The target is an Lrp/AsnC family transcriptional regulator from a Chloroflexota bacterium.

Target sequence: MTSRSYVLLDVAQDKSQQAAETLRGEAGVVGADLVDGPPDVVVILEAPERMKLAQLITQAFQAVQSSVNRVYLLPVCREMTARPFSGAAERRRK

Starting nanobody, numbered sequentially along the chain: QVQLQESGGGLVQPGGSLRLSCAASGRISSTSSMSWFRQAPGKEREFVATAFSSGRLRFYADSVQGRFTVSRDNAKNTVYLQMNSLKPEDTAVYYCAILPPRRSPDGRYYWGQGTQVTVSS

The predicted pose of the binder on its target:
């Protein structure tokens, strides 16, 4: 059983690739991908349980805090299955 | 050794506000992150918010985003949690926590004793 979090980052100008590369090396980070526009980086973290996940998120962000302007979490996947933000009719996303 | 003392808890009606404070004393790195967690009866302790040492970066659990604001006063080694639009599900013991900088490979939180927040009609 694992706890998972999706985190969205707004990153300082021209720092997105460096931030993503740094995050990919952090414990618990299973992916860090660049996207166009705000937000600039999407990060996926996992841990065995929620307390460890909170610690790993905090440690990862300490590593990039000088280049990150804003951070916010998305809810865990099971909580989002029926709630499109823009009213889109999309049935499934990965 | 580090000591954390929370204050500001109490009883409030739904929709109300409270402000929690946590003063840290002892040897604390100025680059430590300062966080709030909470634990409701019968539930696991859960993350609420973190204020990073830079002062510009703050991080919130989804359940409190937009209602709670974390801030810190580095000169006083004190972190604050402004809680607005309180709901009964915010009822919990709120804990202050400090995580020293990443230089320790075995980083771990230092915990306060907690302060009770009760939101009920």
């Amino acid at each position: 059983m694992t706890s998972r979090s999706y985190v969205l980052l707004d990153v300082a100008q021209d720092k997105s690739q460096q931030a993503a590369e740094t995050l990919r090396g952090e414990a618990g980070v299973v992916g860090a991908d660049l996207v166009d526009g705000p937000p600039d980086v999407v990060v996926i973290l996992e841990a065995p349980e929620r307390m460890k996940l909170a610690q790993l998120i905090t440690q990862a962000f300490q590593a990039v805090q000088s280049s990150v302007n804003r951070v916010y979490l998305l809810p865990v996947c099971r909580e989002m299955t029926a709630r499109p933000f823009s009213g889109a009719a999309e049935r499934r996303r990965k | 050794q580090v000591q954390l003392q929370e204050s500001g808890g109490g009883l409030v009606q739904p929709g109300g506000s409270l402000r929690l404070s946590c003063a840290a004393s002892g040897r604390i790195s100025s680059t430590s992150s300062m966080s709030w967690f909470r634990q409701a009866p019968g539930k696991e302790r859960e993350f609420v918010a973190t204020a990073f040492s830079s002062g510009r970066l703050r991080f919130y659990a989804d359940s409190v985003q937009g209602r709670f604001t974390v801030s810190r006063d580095n000169a006083k080694n004190t972190v604050y949690l402004q809680m607005n639009s309180l709901k009964p599900e915010d009822t919990a013991v709120y804990y202050c926590a400090i995580l020293p900088p990443r230089r320790s490979p075995d980083g771990r939180y230092y915990w306060g004793q907690g302060t009770q927040v009760t939101v009920s009609s």

All structures and effects on binding described here are computational predictions, not measurements.

## L99S and Y109L

In the binder's CDR3, L99 rests against target Q55, T58 and Q59, while Y109 touches Q55 and hydrogen-bonds to T58. What happens with L99S and Y109L?

The predicted effect is negative, and the starting design remains the incumbent, or best so far. The mutant cannot be placed reliably on the target. Both side chains shrink, so lost coverage of the target helix is a plausible cause.

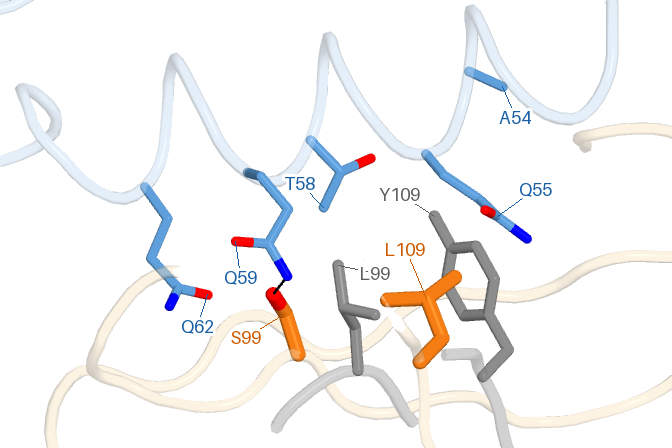
L99S and Y109L near target Q55, T58 and Q59, with old side chains gray, new ones orange and target residues blue. The close-ups each come from a single predicted structure, whose polar contacts are dashed; the text follows the consensus of the predictions, so the two can differ.

## S33Y, L57Y and R102N

Binder S33 hydrogen-bonds to target Q62, L57 lies against Q65, V68 and V71, and R102 forms a salt bridge with E26. How do S33Y, L57Y and R102N fare?

They are predicted to impair binding severely, and no dependable binding orientation emerges. The tyrosines may crowd the interface, but their effects cannot be separated from the loss of charge.

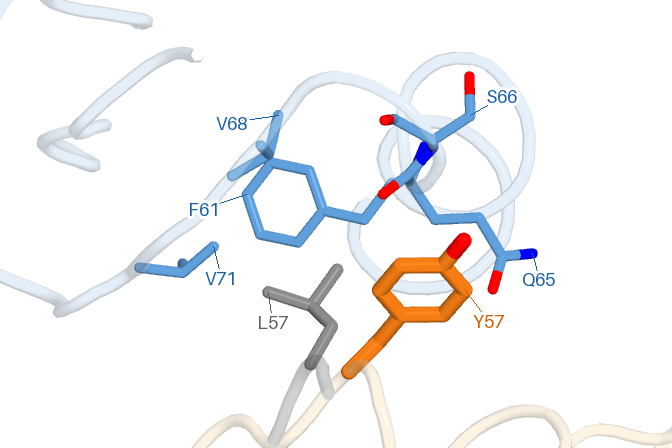
L57Y overlaid on the incumbent's pose, beside target Q65, V68 and V71.

## S33N and S53N

What if S33N and S53N replace two binder serines, the first bonded to target Q62 and the second just brushing Q65?

The predicted effect is strongly negative, and the mutant's placement is uncertain. Asparagine can still form hydrogen bonds, but it may be too large for one or both sites.

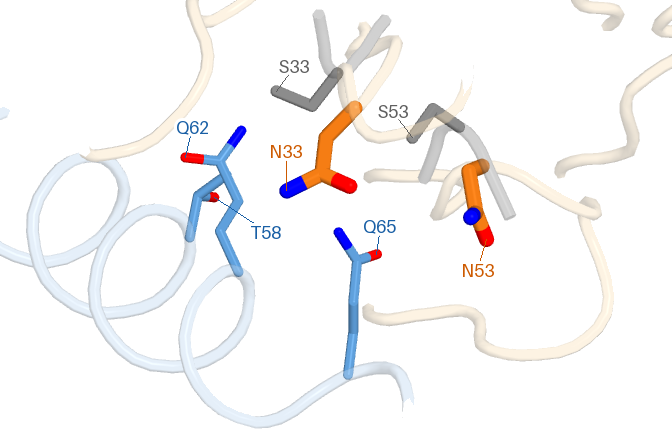
S33N and S53N with target T58, Q62 and Q65.

## S54N and G107A

Binder S54 hydrogen-bonds to target Q65, and the backbone of G107 bonds to target Q55. What do S54N and G107A do?

The pair is predicted to improve binding, and this mutant becomes the incumbent. N54 makes hydrogen bonds with Q65 involving each residue's backbone, while A107 keeps the Q55 bond. Binder F59 loses contact with target V71. The longer amide may suit this target loop, although alanine could also help by stiffening CDR3.

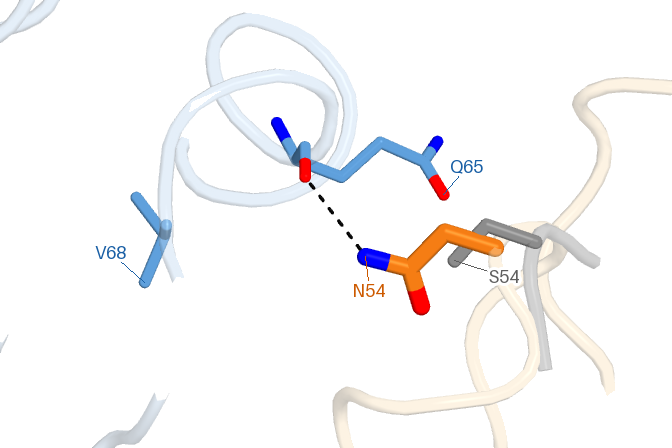
S54N beside target Q65 and V68.

## S53V, N54F and F59Y

In CDR2, S53 and N54 now both hydrogen-bond to target Q65, and F59 sits against target I57 and L73. What follows from S53V, N54F and F59Y?

Together they are predicted to impair binding. V53 only grazes Q65, while F54 leans on it and retains backbone hydrogen bonding. Y59 adds contact with target F61 and a bond to T58, which may not make up for the polar side chains lost around Q65.

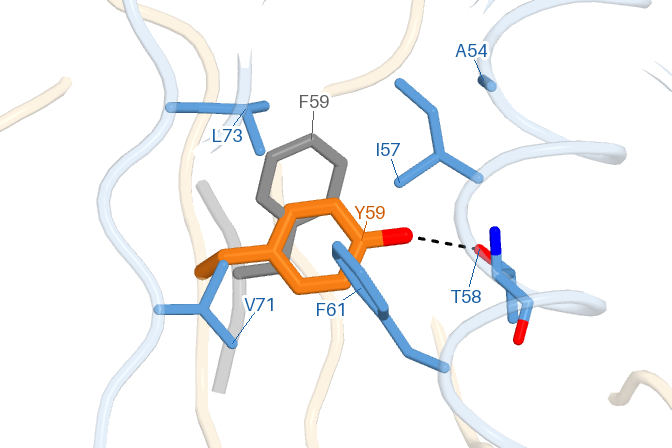
F59Y among target I57, T58, F61 and L73.

## F52I and Y109W

Binder F52 covers target T58, F61 and Q62, and Y109 lies against Q55. Do F52I and Y109W make a difference?

Predicted binding is about the same, so the incumbent stays. I52 contacts F61, Q62 and Q65, and W109 spans Q55 and T58. Elsewhere, binder N54 loses its bonds to Q65 as R56 gains one to that residue's backbone, so gains and losses may cancel.

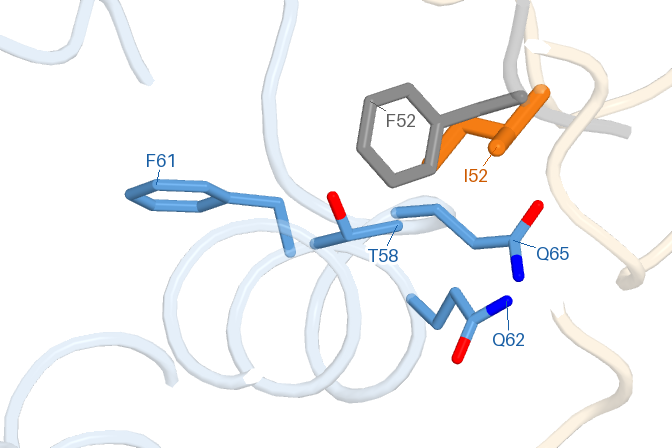
F52I with target T58, F61, Q62 and Q65.

## T50L, L99P and S104T

Binder T50 skims target T58, L99 contacts Q55, T58 and Q59, and the backbones of L99 and S104 bond to Q62 and Q59, respectively. How does the interface respond to T50L, L99P and S104T?

A large negative effect is predicted, with no reliable model of the complex. Proline restricts the backbone and lacks an amide hydrogen, so L99P is a reasonable suspect, though it is not tested alone.

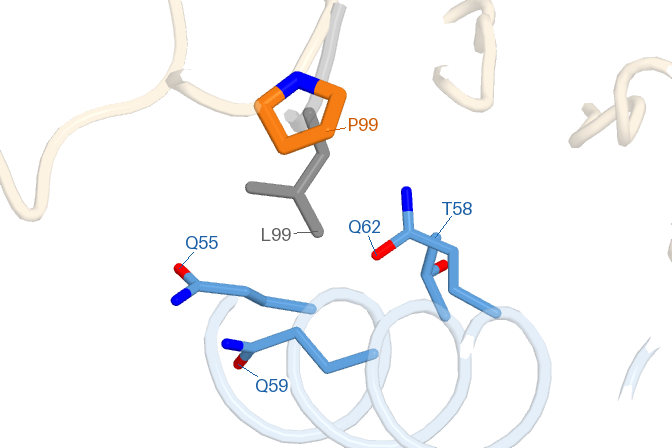
L99P superimposed on the incumbent's pose, near target Q55, T58, Q59 and Q62.

## T31G and Y109W

Binder T31, in CDR1, lightly touches target Q62 and Q65, while Y109 rests on Q55. What comes of pairing T31G with Y109W?

The predicted effect is positive, and both mutations are carried forward. Their own contacts hardly change, leaving the gain without a direct explanation. The loops may settle differently: binder F59 regains target V71, and R102 engages E26 and Q59, while binder S104 and P105 lose contacts.

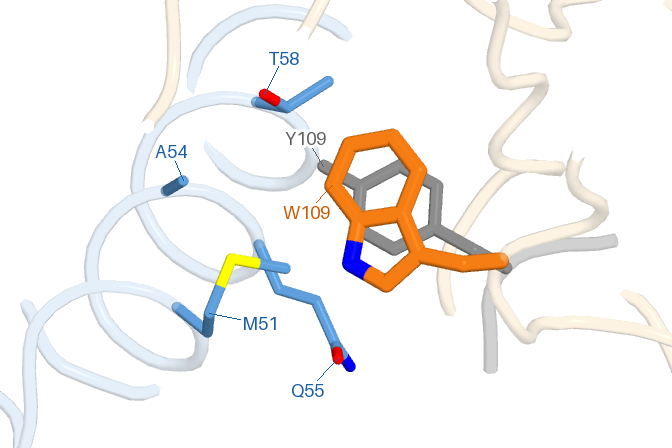
Y109W beside target M51, A54, Q55 and T58.

## P101H and R103H

In CDR3, P101 grazes target Q59 and Q62, and R103 forms a salt bridge with target E26. What is the effect of P101H and R103H?

This mutant is predicted to impair binding. H101 only brushes Q62, and H103 has no lasting target contact. Histidine is shorter than arginine and mostly uncharged at neutral pH, so the lost salt bridge may contribute.

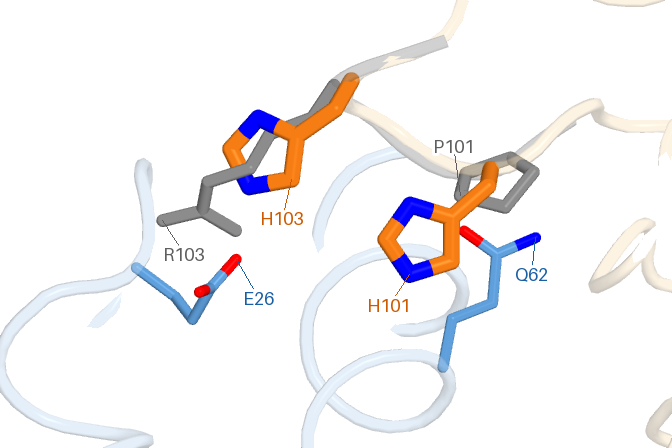
P101H and R103H with target E26 and Q62.

## R102S and W109Y

Binder R102 pairs with target E26 and touches Q59, while W109 contacts Q55. Where do R102S and W109Y lead?

The predicted effect is roughly neutral, and neither mutation is kept. S102 bonds to Q59 through its backbone, and Y109 still meets Q55. Binder S104 and P105 regain contacts with target Q59 and A27, perhaps offsetting the missing salt bridge.

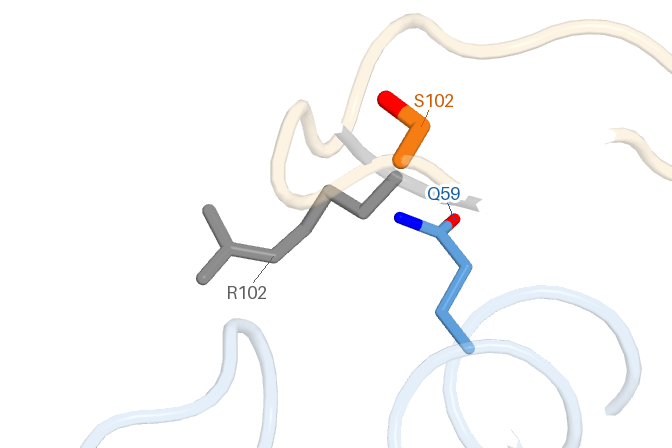
R102S near target Q59, with the incumbent overlaid on the mutant's pose.

## L57M, P101Q and S104Y

Binder L57 lies against target Q65, V68, R70 and V71, P101 skims Q59 and Q62, and S104 has no consistent partner. What do L57M, P101Q and S104Y bring?

They are predicted to improve binding, making this the new incumbent. M57 exchanges R70 for target F61, Q101 lies against Q62 and bonds to its backbone, and Y104 finds no stable contact. Binder G31 and N54 gain bonds to target Q65 and V68, respectively. Flexible methionine may fit the hydrophobic patch while glutamine adds a polar anchor, but neither can be credited alone.

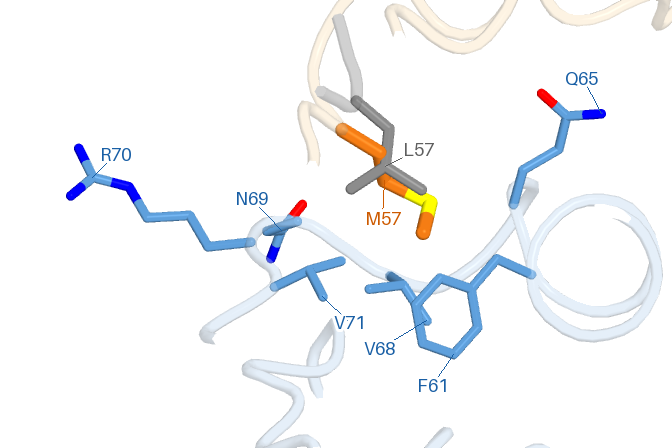
L57M among target F61, Q65, V68 and V71.

## S33D and F59R

Binder S33 bonds to target Q62, and F59 nestles among target I57, F61, V71 and L73. What happens when S33D and F59R introduce charges?

The predicted effect is strongly negative, and the mutant has no well-defined position on the target. Burying a charge without a partner is costly, which probably counts against arginine in this hydrophobic patch. Aspartate may also fit poorly where serine sits.

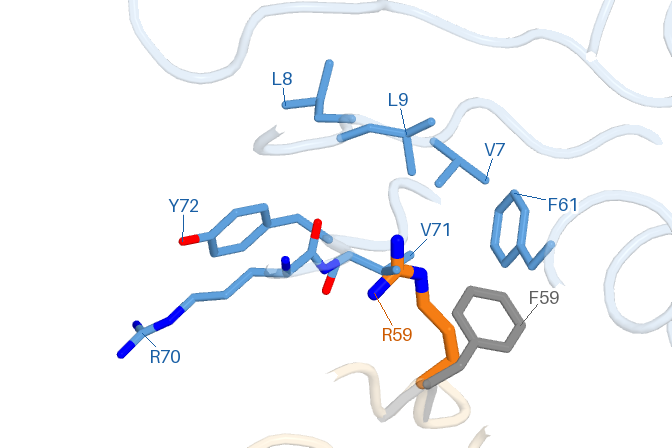
F59R overlaid on the incumbent's pose, near target V7, F61 and V71.

## S53T and Q101E

Binder S53 bonds to target Q65 through both backbone and side chain, and Q101 bonds to the backbone of target Q62. How do S53T and Q101E compare?

They are predicted to impair binding greatly. T53 retains only the backbone bond, and E101 scarcely reaches Q62. Threonine's extra methyl may misalign its hydroxyl, and charged glutamate cannot donate a side-chain hydrogen bond as glutamine can.

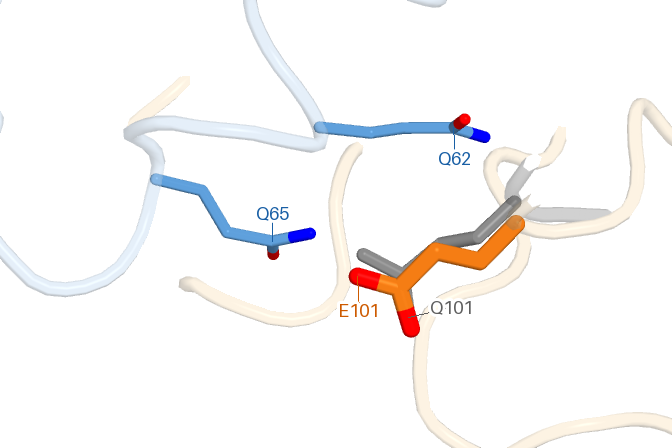
Q101E beside target Q62 and Q65.

## G31S and S53F

Binder G31 and S53 both hydrogen-bond to target Q65, the glycine through its backbone. What results from G31S and S53F?

The predicted effect is large and negative. S31 makes backbone bonds to target Q62 and Q65, but F53 keeps only its backbone bond. Binder R56 and Q101 lose their bonds to target N69 and Q62, suggesting that added bulk disturbs the wider polar network.

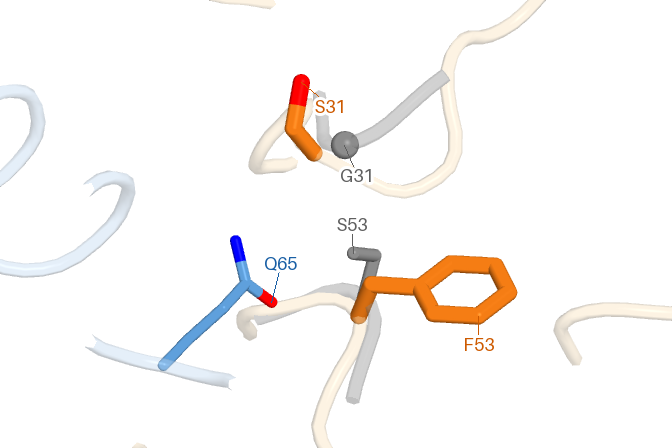
G31S and S53F around target Q65.

## M57F and F59V

Binder M57 contacts target F61, Q65, V68 and V71, while F59 contacts I57, F61, V71 and L73. What if M57F and F59V move the aromatic ring from one site to the other?

Binding is predicted to be sharply impaired. F57 reaches only V68 and V71, and V59 only L73. Neither touches target F61, so poorer filling of the hydrophobic patch is a likely reason.

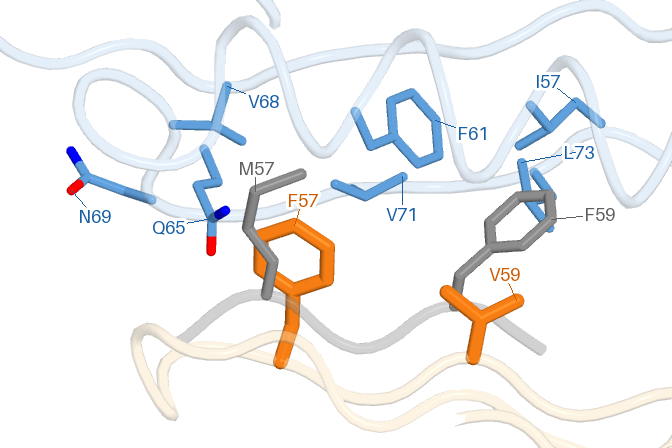
M57F and F59V with target I57, F61, V68, V71 and L73.

## R56Q, P100I and R102K

Binder R56 hydrogen-bonds to target N69, P100 brushes Q62, and R102 pairs with E26. How do R56Q, P100I and R102K turn out?

Their predicted effect is negative. Q56 only grazes target V68 and N69, neither I100 nor K102 holds a contact, and binder Q101 loses its grip on Q62. Glutamine and lysine may lack the reach of the arginines, or removing proline may reshape CDR3.

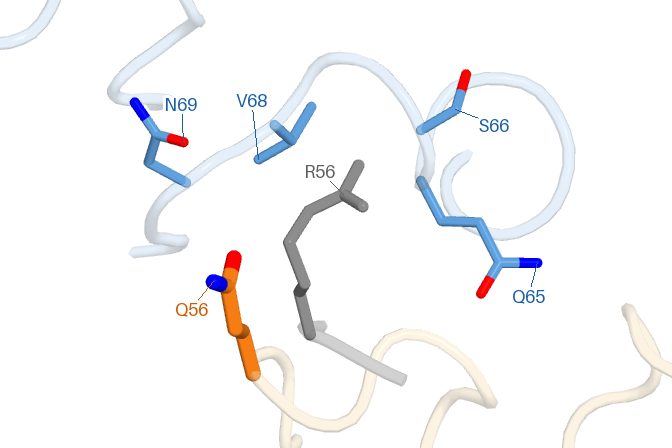
R56Q near target Q65, S66, V68 and N69.

## F59R and R102T

Binder F59 occupies the patch of target I57, F61, V71 and L73, and R102 bridges to E26. What do F59R and R102T change?

They are predicted to impair binding heavily, and the nanobody shifts on the target. R59 contacts only I57 and F61, while T102 makes a backbone bond to target Q59. Because the earlier mutant containing R102S tolerates losing the salt bridge, F59R is the likelier cause.

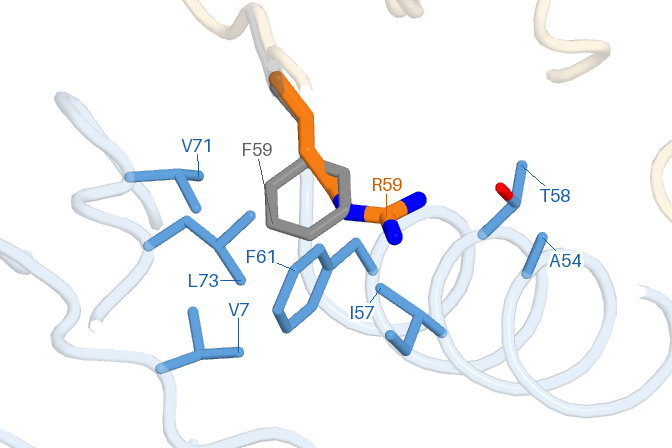
F59R among target I57, F61, V71 and L73.

## What the target wants

The best design overall carries T31G, S54N, L57M, P101Q, S104Y, G107A and Y109W. It is predicted to improve binding greatly over the start, with moderate confidence in the modelled interface.

Final sequence: QVQLQESGGGLVQPGGSLRLSCAASGRISSGSSMSWFRQAPGKEREFVATAFSNGRMRFYADSVQGRFTVSRDNAKNTVYLQMNSLKPEDTAVYYCAILPQRRYPDARWYWGQGTQVTVSS

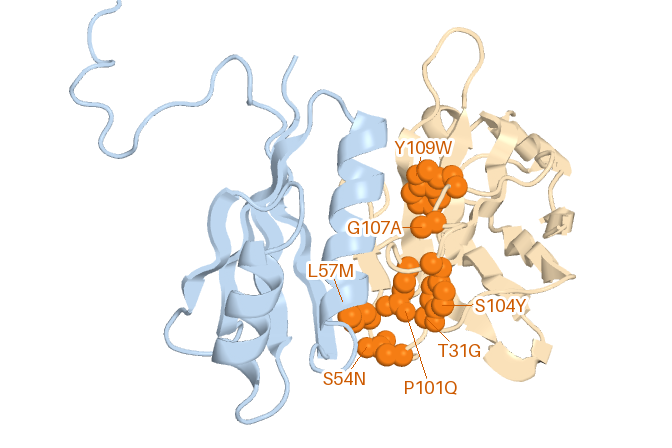
The final complex, with the target pale blue, the binder pale orange and side chains that differ from the start as orange spheres.

The predictions favor a hydrophobic center, with binder M57 and F59 covering target I57, F61, V68, V71 and L73. Nearby, binder F52 and L99 lie along the target helix, and framework F37, F47 and W111 cover target M51 and A54. At binder position 109, either tryptophan or tyrosine appears to suit target Q55.

Around this center, they favor precise hydrogen bonding: small serines at binder positions 33 and 53 for target Q62 and Q65, amides at 54 and 101 for the target backbone, and arginine at 56 for target N69. The salt bridge from binder R102 appears replaceable.

They disfavor larger residues at binder positions 33 and 53, a charged or small side chain at 59, serine or proline at 99, and glutamate or histidine at 101. Since every mutant combines mutations, each of these preferences remains an inference.